Reading the interface between a nanobody and ribosome-binding factor A

The starting design is a nanobody that sits against ribosome-binding factor A from the Patescibacteria group, mainly through its CDR3 loop. Every structure here is a computed model, and whether a mutation helps, harms or preserves binding is likewise judged by calculation, not by experiment.

Target sequence: MTELRVKRFNELIKIELGKIIFDFLDVKPGVLVTVTRVITAPDLFSAAIFISVYPDSKANETFNKLNRLVYQIQQLLNKKLKVRPVPKIIFKRDINPEEAARVEELLKNINE

Starting nanobody: QVQLQESGGGLVQAGGSLRLSCAASGNFYRIGRMGWYRQAPGKEREFVAGINRFGRPNYADSVKGRFTISRDNAKNTVYLQMNSLKPEDTAVYYCAVLAHPASNPFAFSYYWGQGTQVTVSS

Predicted complex (target, then binder):
Amino acid sequence: MTELRVKRFNELIKIELGKIIFDFLDVKPGVLVTVTRVITAPDLFSAAIFISVYPDSKANETFNKLNRLVYQIQQLLNKKLKVRPVPKIIFKRDINPEEAARVEELLKNINE
Amino acid sequence: QVQLQESGGGLVQAGGSLRLSCAASGNFYRIGRMGWYRQAPGKEREFVAGINRFGRPNYADSVKGRFTISRDNAKNTVYLQMNSLKPEDTAVYYCAVLAHPASNPFAFSYYWGQGTQVTVSS
């Protein structure tokens, strides 16, 4: 898969997951949720969905809700994309520079 | 910027009814779940009723069977029909709307109205 096609695929996943999460995730008032990045693994079997939560004290609760919904979210994504394979989504908390650097290494492997 | 305007509050006798409305306006990509919260003096703000984009409602146990939430998506407006009102329903009622602000379509949070007073006398 070309670099341009992988980039467009990540953008498509981000857009479609943003809509699905918005429709199904119930957050408490005062909580800001942002889908920040989508990074698909080089083998295309998984995708890291980076999400930031403000305030940080609400992050654990929000991720618990996301993880309880992950099967439903995955099924909706599969129907929307209609492309095979559809990567397995994994929600990641976007608060760690080391995690961001690790994801950047995955991107380098795609180019090889 | 999302802006919310509540209306329909007031003073009512116990057993009476009120209908609240809240219109959302301003700059947004999408409006999602809409709902109502209330805050009585000296208490924390509590959930009353919510309704998702598809019209599926949910209610706090204390209001089930007495309150009905509905929405008009063409007007970006949410309604709360409050029947069989009790003195313990006295509170400021706040409209709450989940939205993507126009400035960032990948972020979402609740936006709040300024509130409308509901007072139920015995």

Residues are numbered sequentially along each chain, without an antibody numbering scheme. The binder's CDR3 runs alongside a target strand spanning L32 to V35 and reaches nearby helical and loop residues. From CDR1 and CDR2, the binder's R30 and R53 form salt bridges with target D23, while R33 pairs with target D26. Framework residues Y37 and W112 rest against target P29.

Each candidate is built from, and compared with, the best design so far, called the reference. Its mutations carry forward only if it becomes the new reference.

What is A102L, in CDR3, likely to do to binding? Prediction: Likely diminish it. The binder's A102 has no lasting contact with the target, and the leucine variant cannot be placed with confidence. The contacts do not explain the loss.

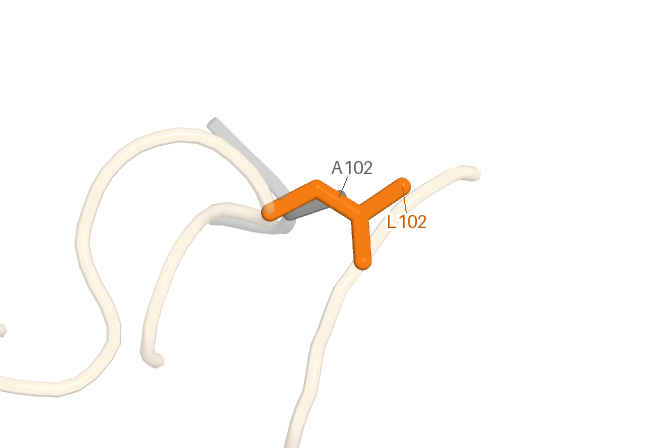
A102L overlaid on the reference, with no target residue near enough to draw; in close-ups the old side chain is gray, the new one orange and target residues blue. Throughout, dashed lines are the polar contacts of just the one model drawn; the discussion ignores those that don't recur across predictions.

Is the CDR3 variant Y110F an improvement or a regression for binding? Prediction: A regression. The binder's Y110 lies against target loop residues V27, K28 and P29, whereas the phenylalanine variant has no reliable docked arrangement. Only the hydroxyl is removed, which suggests that it matters, although no specific hydrogen bond is identified.

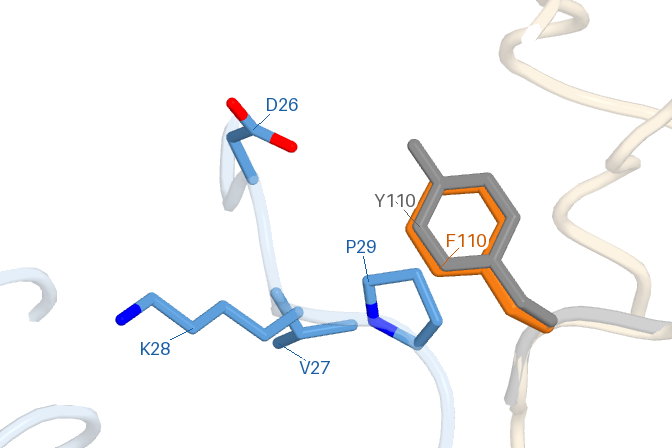
Y110F overlaid on the reference, beside target D26, V27, K28 and P29.

Is this binder improved by Y110I? Prediction: It appears not; binding worsens sharply. Isoleucine removes both the hydroxyl and the ring that lies along target V27 to P29, and the placement is again uncertain. Since phenylalanine costs less, the flat ring probably contributes too.

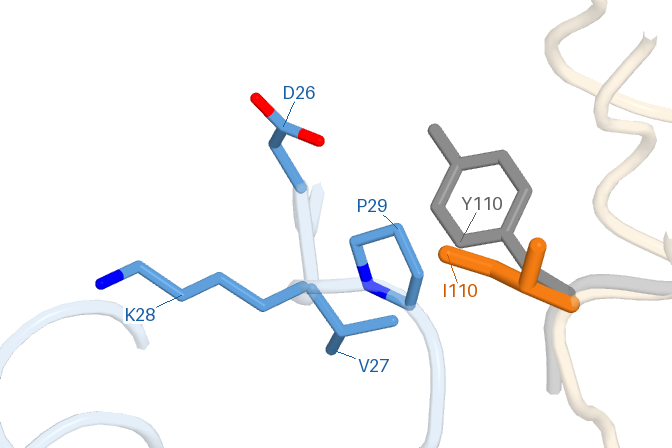
Y110I overlaid on the reference, beside target D26, V27, K28 and P29.

What do R56N in CDR2 and S109E in CDR3 do to binding? Prediction: They enhance it, and this candidate becomes the reference. Neither arginine nor asparagine at binder position 56 holds a steady contact, and E109 leans on target L32 just as serine does. The longer glutamate might cover more of that leucine, but the contacts show no clear cause, and neither mutation can be credited alone.

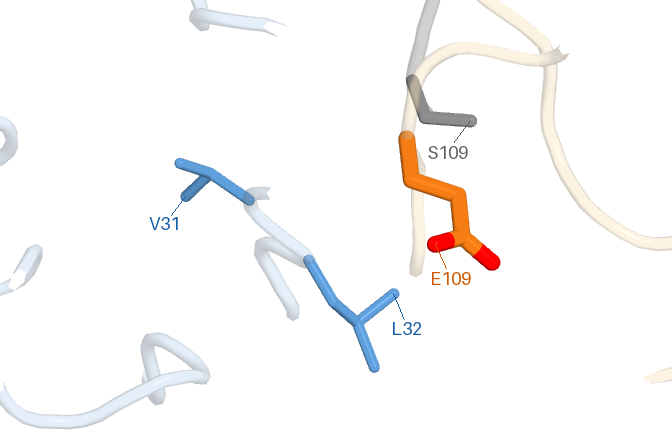
S109E next to target V31 and L32.

If the binder carried F106G in CDR3, would its binding get stronger? Prediction: No, it would weaken greatly. The binder's F106 presses against K14 and I15 on a target helix and makes a backbone hydrogen bond to target V35. Glycine keeps that bond but loses the side-chain packing, and the binder's F54 also loses contact with target D23 and F24. The backbone bond evidently cannot make up for the missing ring.

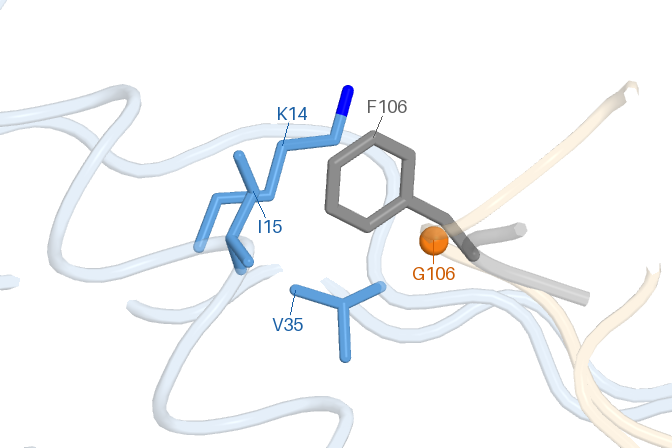
F106G with target K14, I15 and V35.

Is binding gained or reduced with F108W in CDR3? Prediction: Reduced, by a wide margin. The binder's F108 nestles among target I21, F22, V27 and V33, with a backbone hydrogen bond to V33. With tryptophan, no dependable model of the complex emerges. Its double ring is probably too bulky for this hydrophobic pocket.

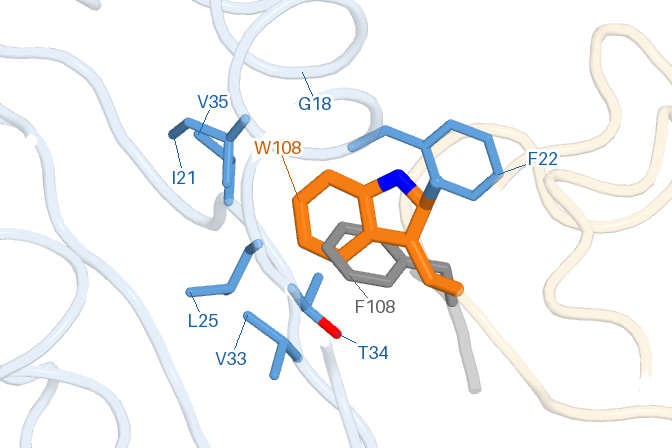
F108W among target G18, I21, F22, L25, V33, T34 and V35.

What is F108L likely to do to binding? Prediction: Likely diminish it severely. Leucine is hydrophobic, like the phenylalanine that fills the pocket around target I21 and F22, yet the variant's docking is uncertain. A shorter, branched side chain presumably fills the space poorly, so shape seems to matter as well as greasiness.

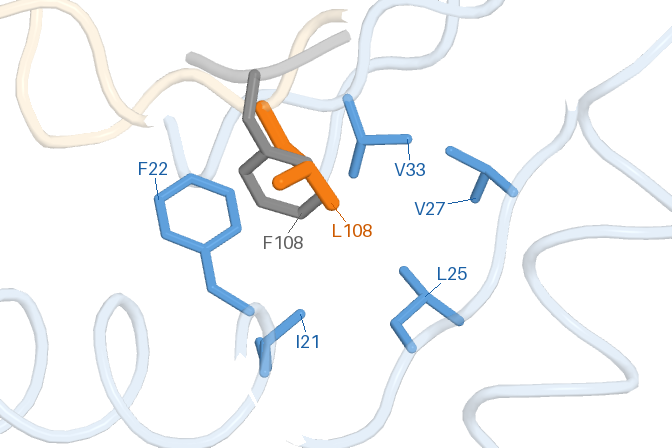
F108L among target I21, F22, L25, V27 and V33.

Are A107S and E109F together, both in CDR3, an improvement or a regression? Prediction: A large regression. The binder's S107 keeps alanine's contact with target T34 and adds a hydrogen bond to it. F109 retains target L32 and reaches target I110, which the binder's Y111 now touches too. Added contacts therefore do not guarantee better predicted binding. They leave this loss unexplained, and either mutation could be responsible.

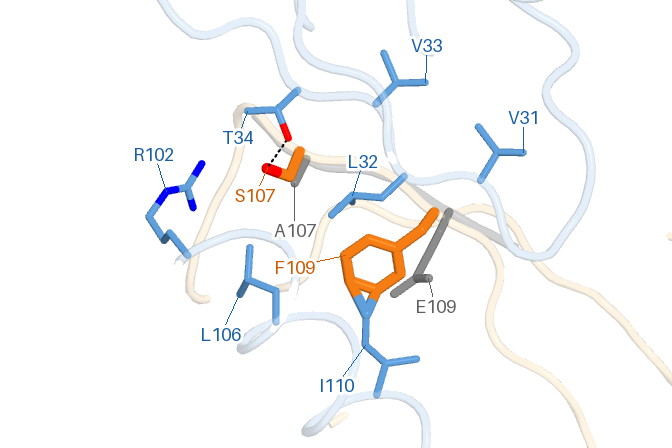
A107S and E109F with target V31, L32, V33, T34, R102, L106 and I110.

Is this binder improved by R30P in CDR1? Prediction: It appears so, and greatly; this candidate becomes the reference. The binder's R30 lies against target F22 and forms a salt bridge with D23, while proline merely grazes F22. Losing contacts does not explain a gain. One possibility is that proline, which restricts the backbone, steadies CDR1 in a useful shape.

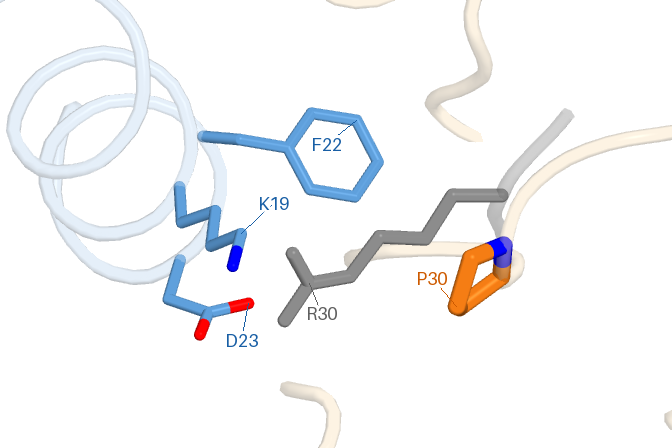
R30P near target K19, F22 and D23.

What do F54Y in CDR2 and F106G in CDR3 do to binding? Prediction: They impair it badly. In the reference, the binder's F54 meets target D23 and F24, and F106 meets K14, I15 and V35. The double mutant cannot be positioned reliably. F106G alone is very costly in an earlier reference and may account for this, so the effect of tyrosine's added hydroxyl remains unknown.

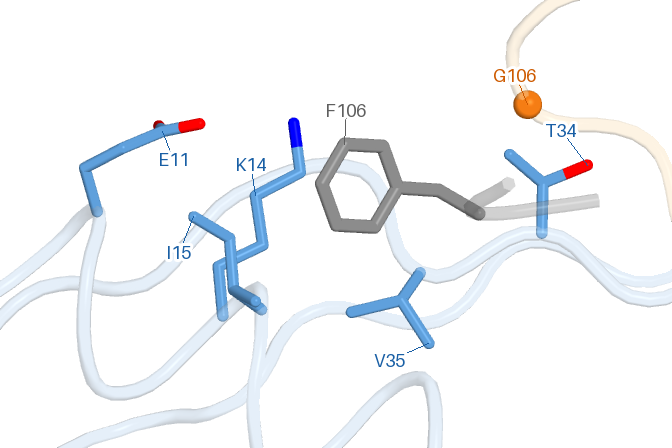
F106G overlaid on the reference, with target E11, K14, I15, T34 and V35.

If the binder carried P101H in CDR3, would its binding get stronger? Prediction: Yes, it would, and this candidate becomes the reference. The binder's P101 only brushes target L32, whereas histidine settles against it. The ring plausibly covers more of that nonpolar side chain, though removing proline may also let the loop adjust.

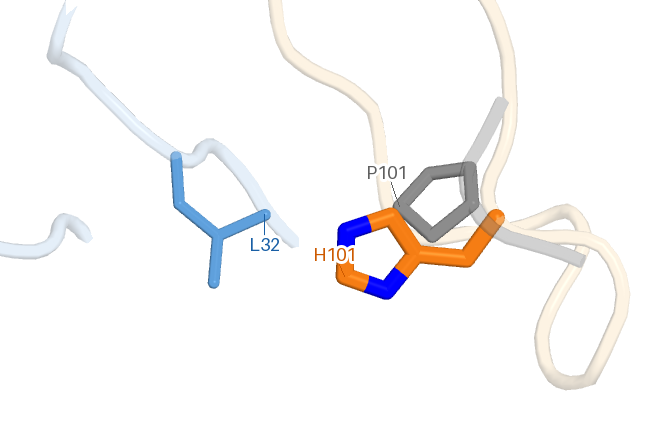
P101H beside target L32.

Is binding gained or reduced with G32L in CDR1? Prediction: Greatly reduced. The binder's G32 makes glancing contact with target F22, and the leucine variant yields no trustworthy placement. There may be no room for a large side chain, or the loop may need a backbone shape that glycine adopts more easily.

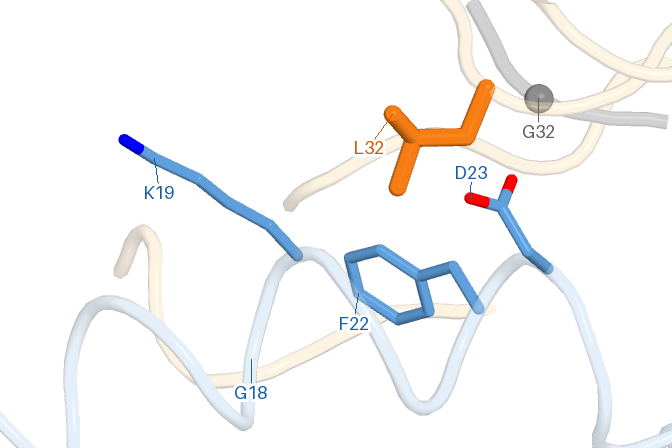
G32L near target G18, K19, F22 and D23.

What is F108M in CDR3 likely to do to binding? Prediction: Likely diminish it. Methionine preserves phenylalanine's contacts with target I21, F22 and V33, including the backbone hydrogen bond, but loses V27. A salt bridge from binder R33 to target D26, absent in the current reference, reappears without offsetting the loss. Flexible methionine may adapt to the pocket better than leucine or tryptophan, while still fitting less fully than phenylalanine.

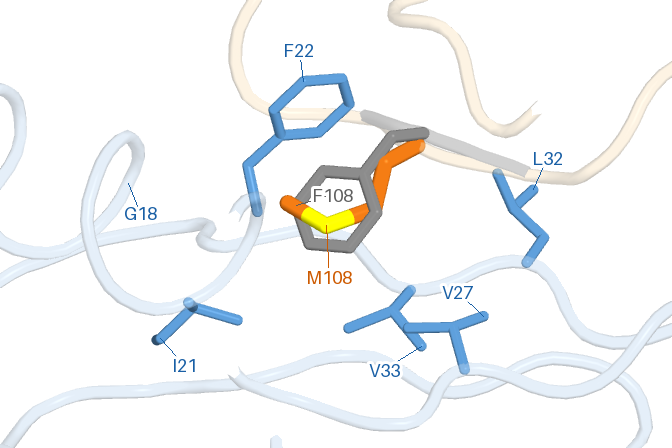
F108M among target G18, I21, F22, V27, L32 and V33.

Is the CDR2 variant R53W an improvement or a regression? Prediction: A large regression. The binder's R53 forms a salt bridge with target D23, while tryptophan finds no stable contact, and neighbouring F54 loses its hold on D23 too. This acidic spot seems to want a positive partner, perhaps especially now that R30 is gone.

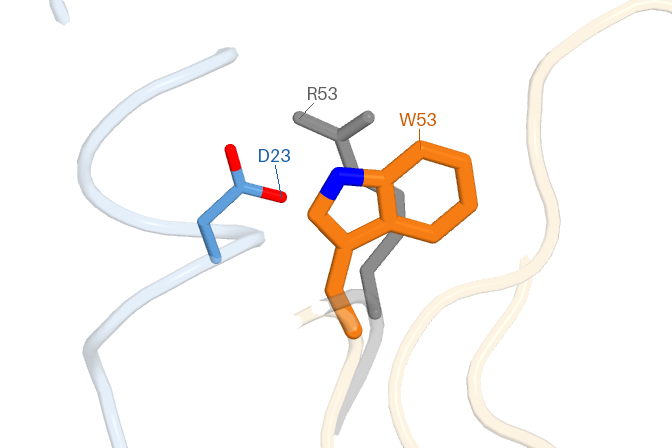
R53W beside target D23.

Is this binder improved by I31L in CDR1? Prediction: It appears not; binding stays about the same, and the reference keeps I31. Isoleucine and leucine both just skim target F22, so exchanging these similar side chains probably changes little at the interface.

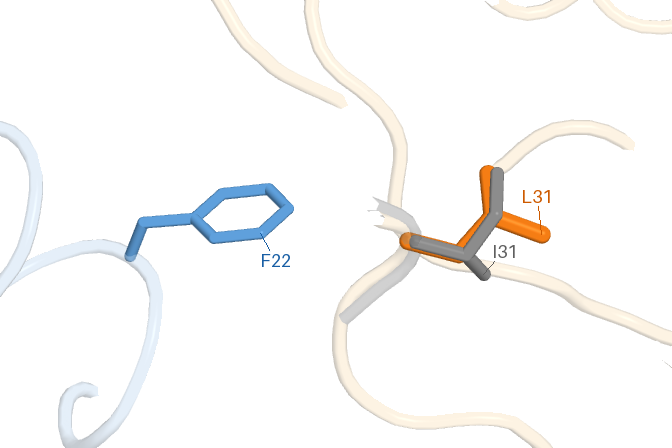
I31L near target F22.

What do L98Y and A107W, both in CDR3, do to binding? Prediction: They impair it heavily. In the reference, the binder's L98 contacts target F22 and V27, and A107 sits against T34. With both enlarged, the arrangement of the complex is uncertain. Crowding is a reasonable guess, but the blame cannot be assigned to either position.

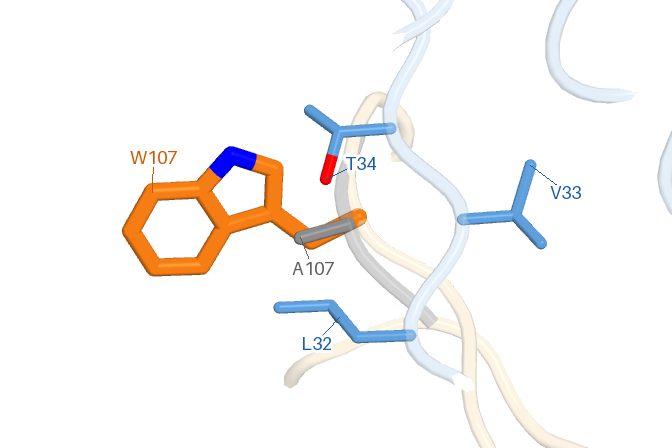
A107W with target L32, V33 and T34.

The best design overall carries R30P, R56N, P101H and S109E. Its predicted binding is far better than that of the starting design, and its interface is modelled with confidence.

Final nanobody: QVQLQESGGGLVQAGGSLRLSCAASGNFYPIGRMGWYRQAPGKEREFVAGINRFGNPNYADSVKGRFTISRDNAKNTVYLQMNSLKPEDTAVYYCAVLAHHASNPFAFEYYWGQGTQVTVSS

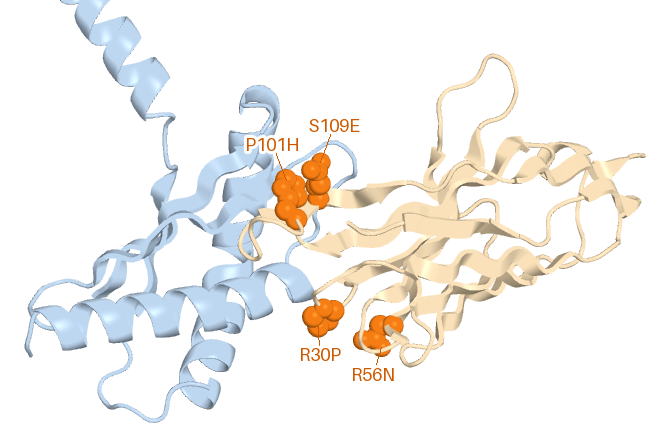
The whole final complex, with the target pale blue, the binder pale orange and side chains that differ from the start as orange spheres.

For this target, the predictions favor a CDR3 that hydrogen-bonds through its backbone to target V33 and V35 and presents well-fitted aromatic side chains. That means phenylalanine at binder position 106 against target K14 and I15, phenylalanine at 108 in the pocket of I21, F22, V27 and V33, and tyrosine at 110 along V27 to P29. They also favor arginine at binder position 53 opposite target D23, histidine at 101 against target L32, and proline over arginine at 30. The binder's N56 and E109 are supported only as a pair, and position 31 accepts isoleucine or leucine.

The models argue against removing the ring at binder position 106, resizing 108, dropping the hydroxyl at 110, or putting leucine at 32 or 102. They also disfavor pairing A107S with E109F, or L98Y with A107W. Throughout, predicted binding seems to depend more on how well side chains fit than on how many contacts they add.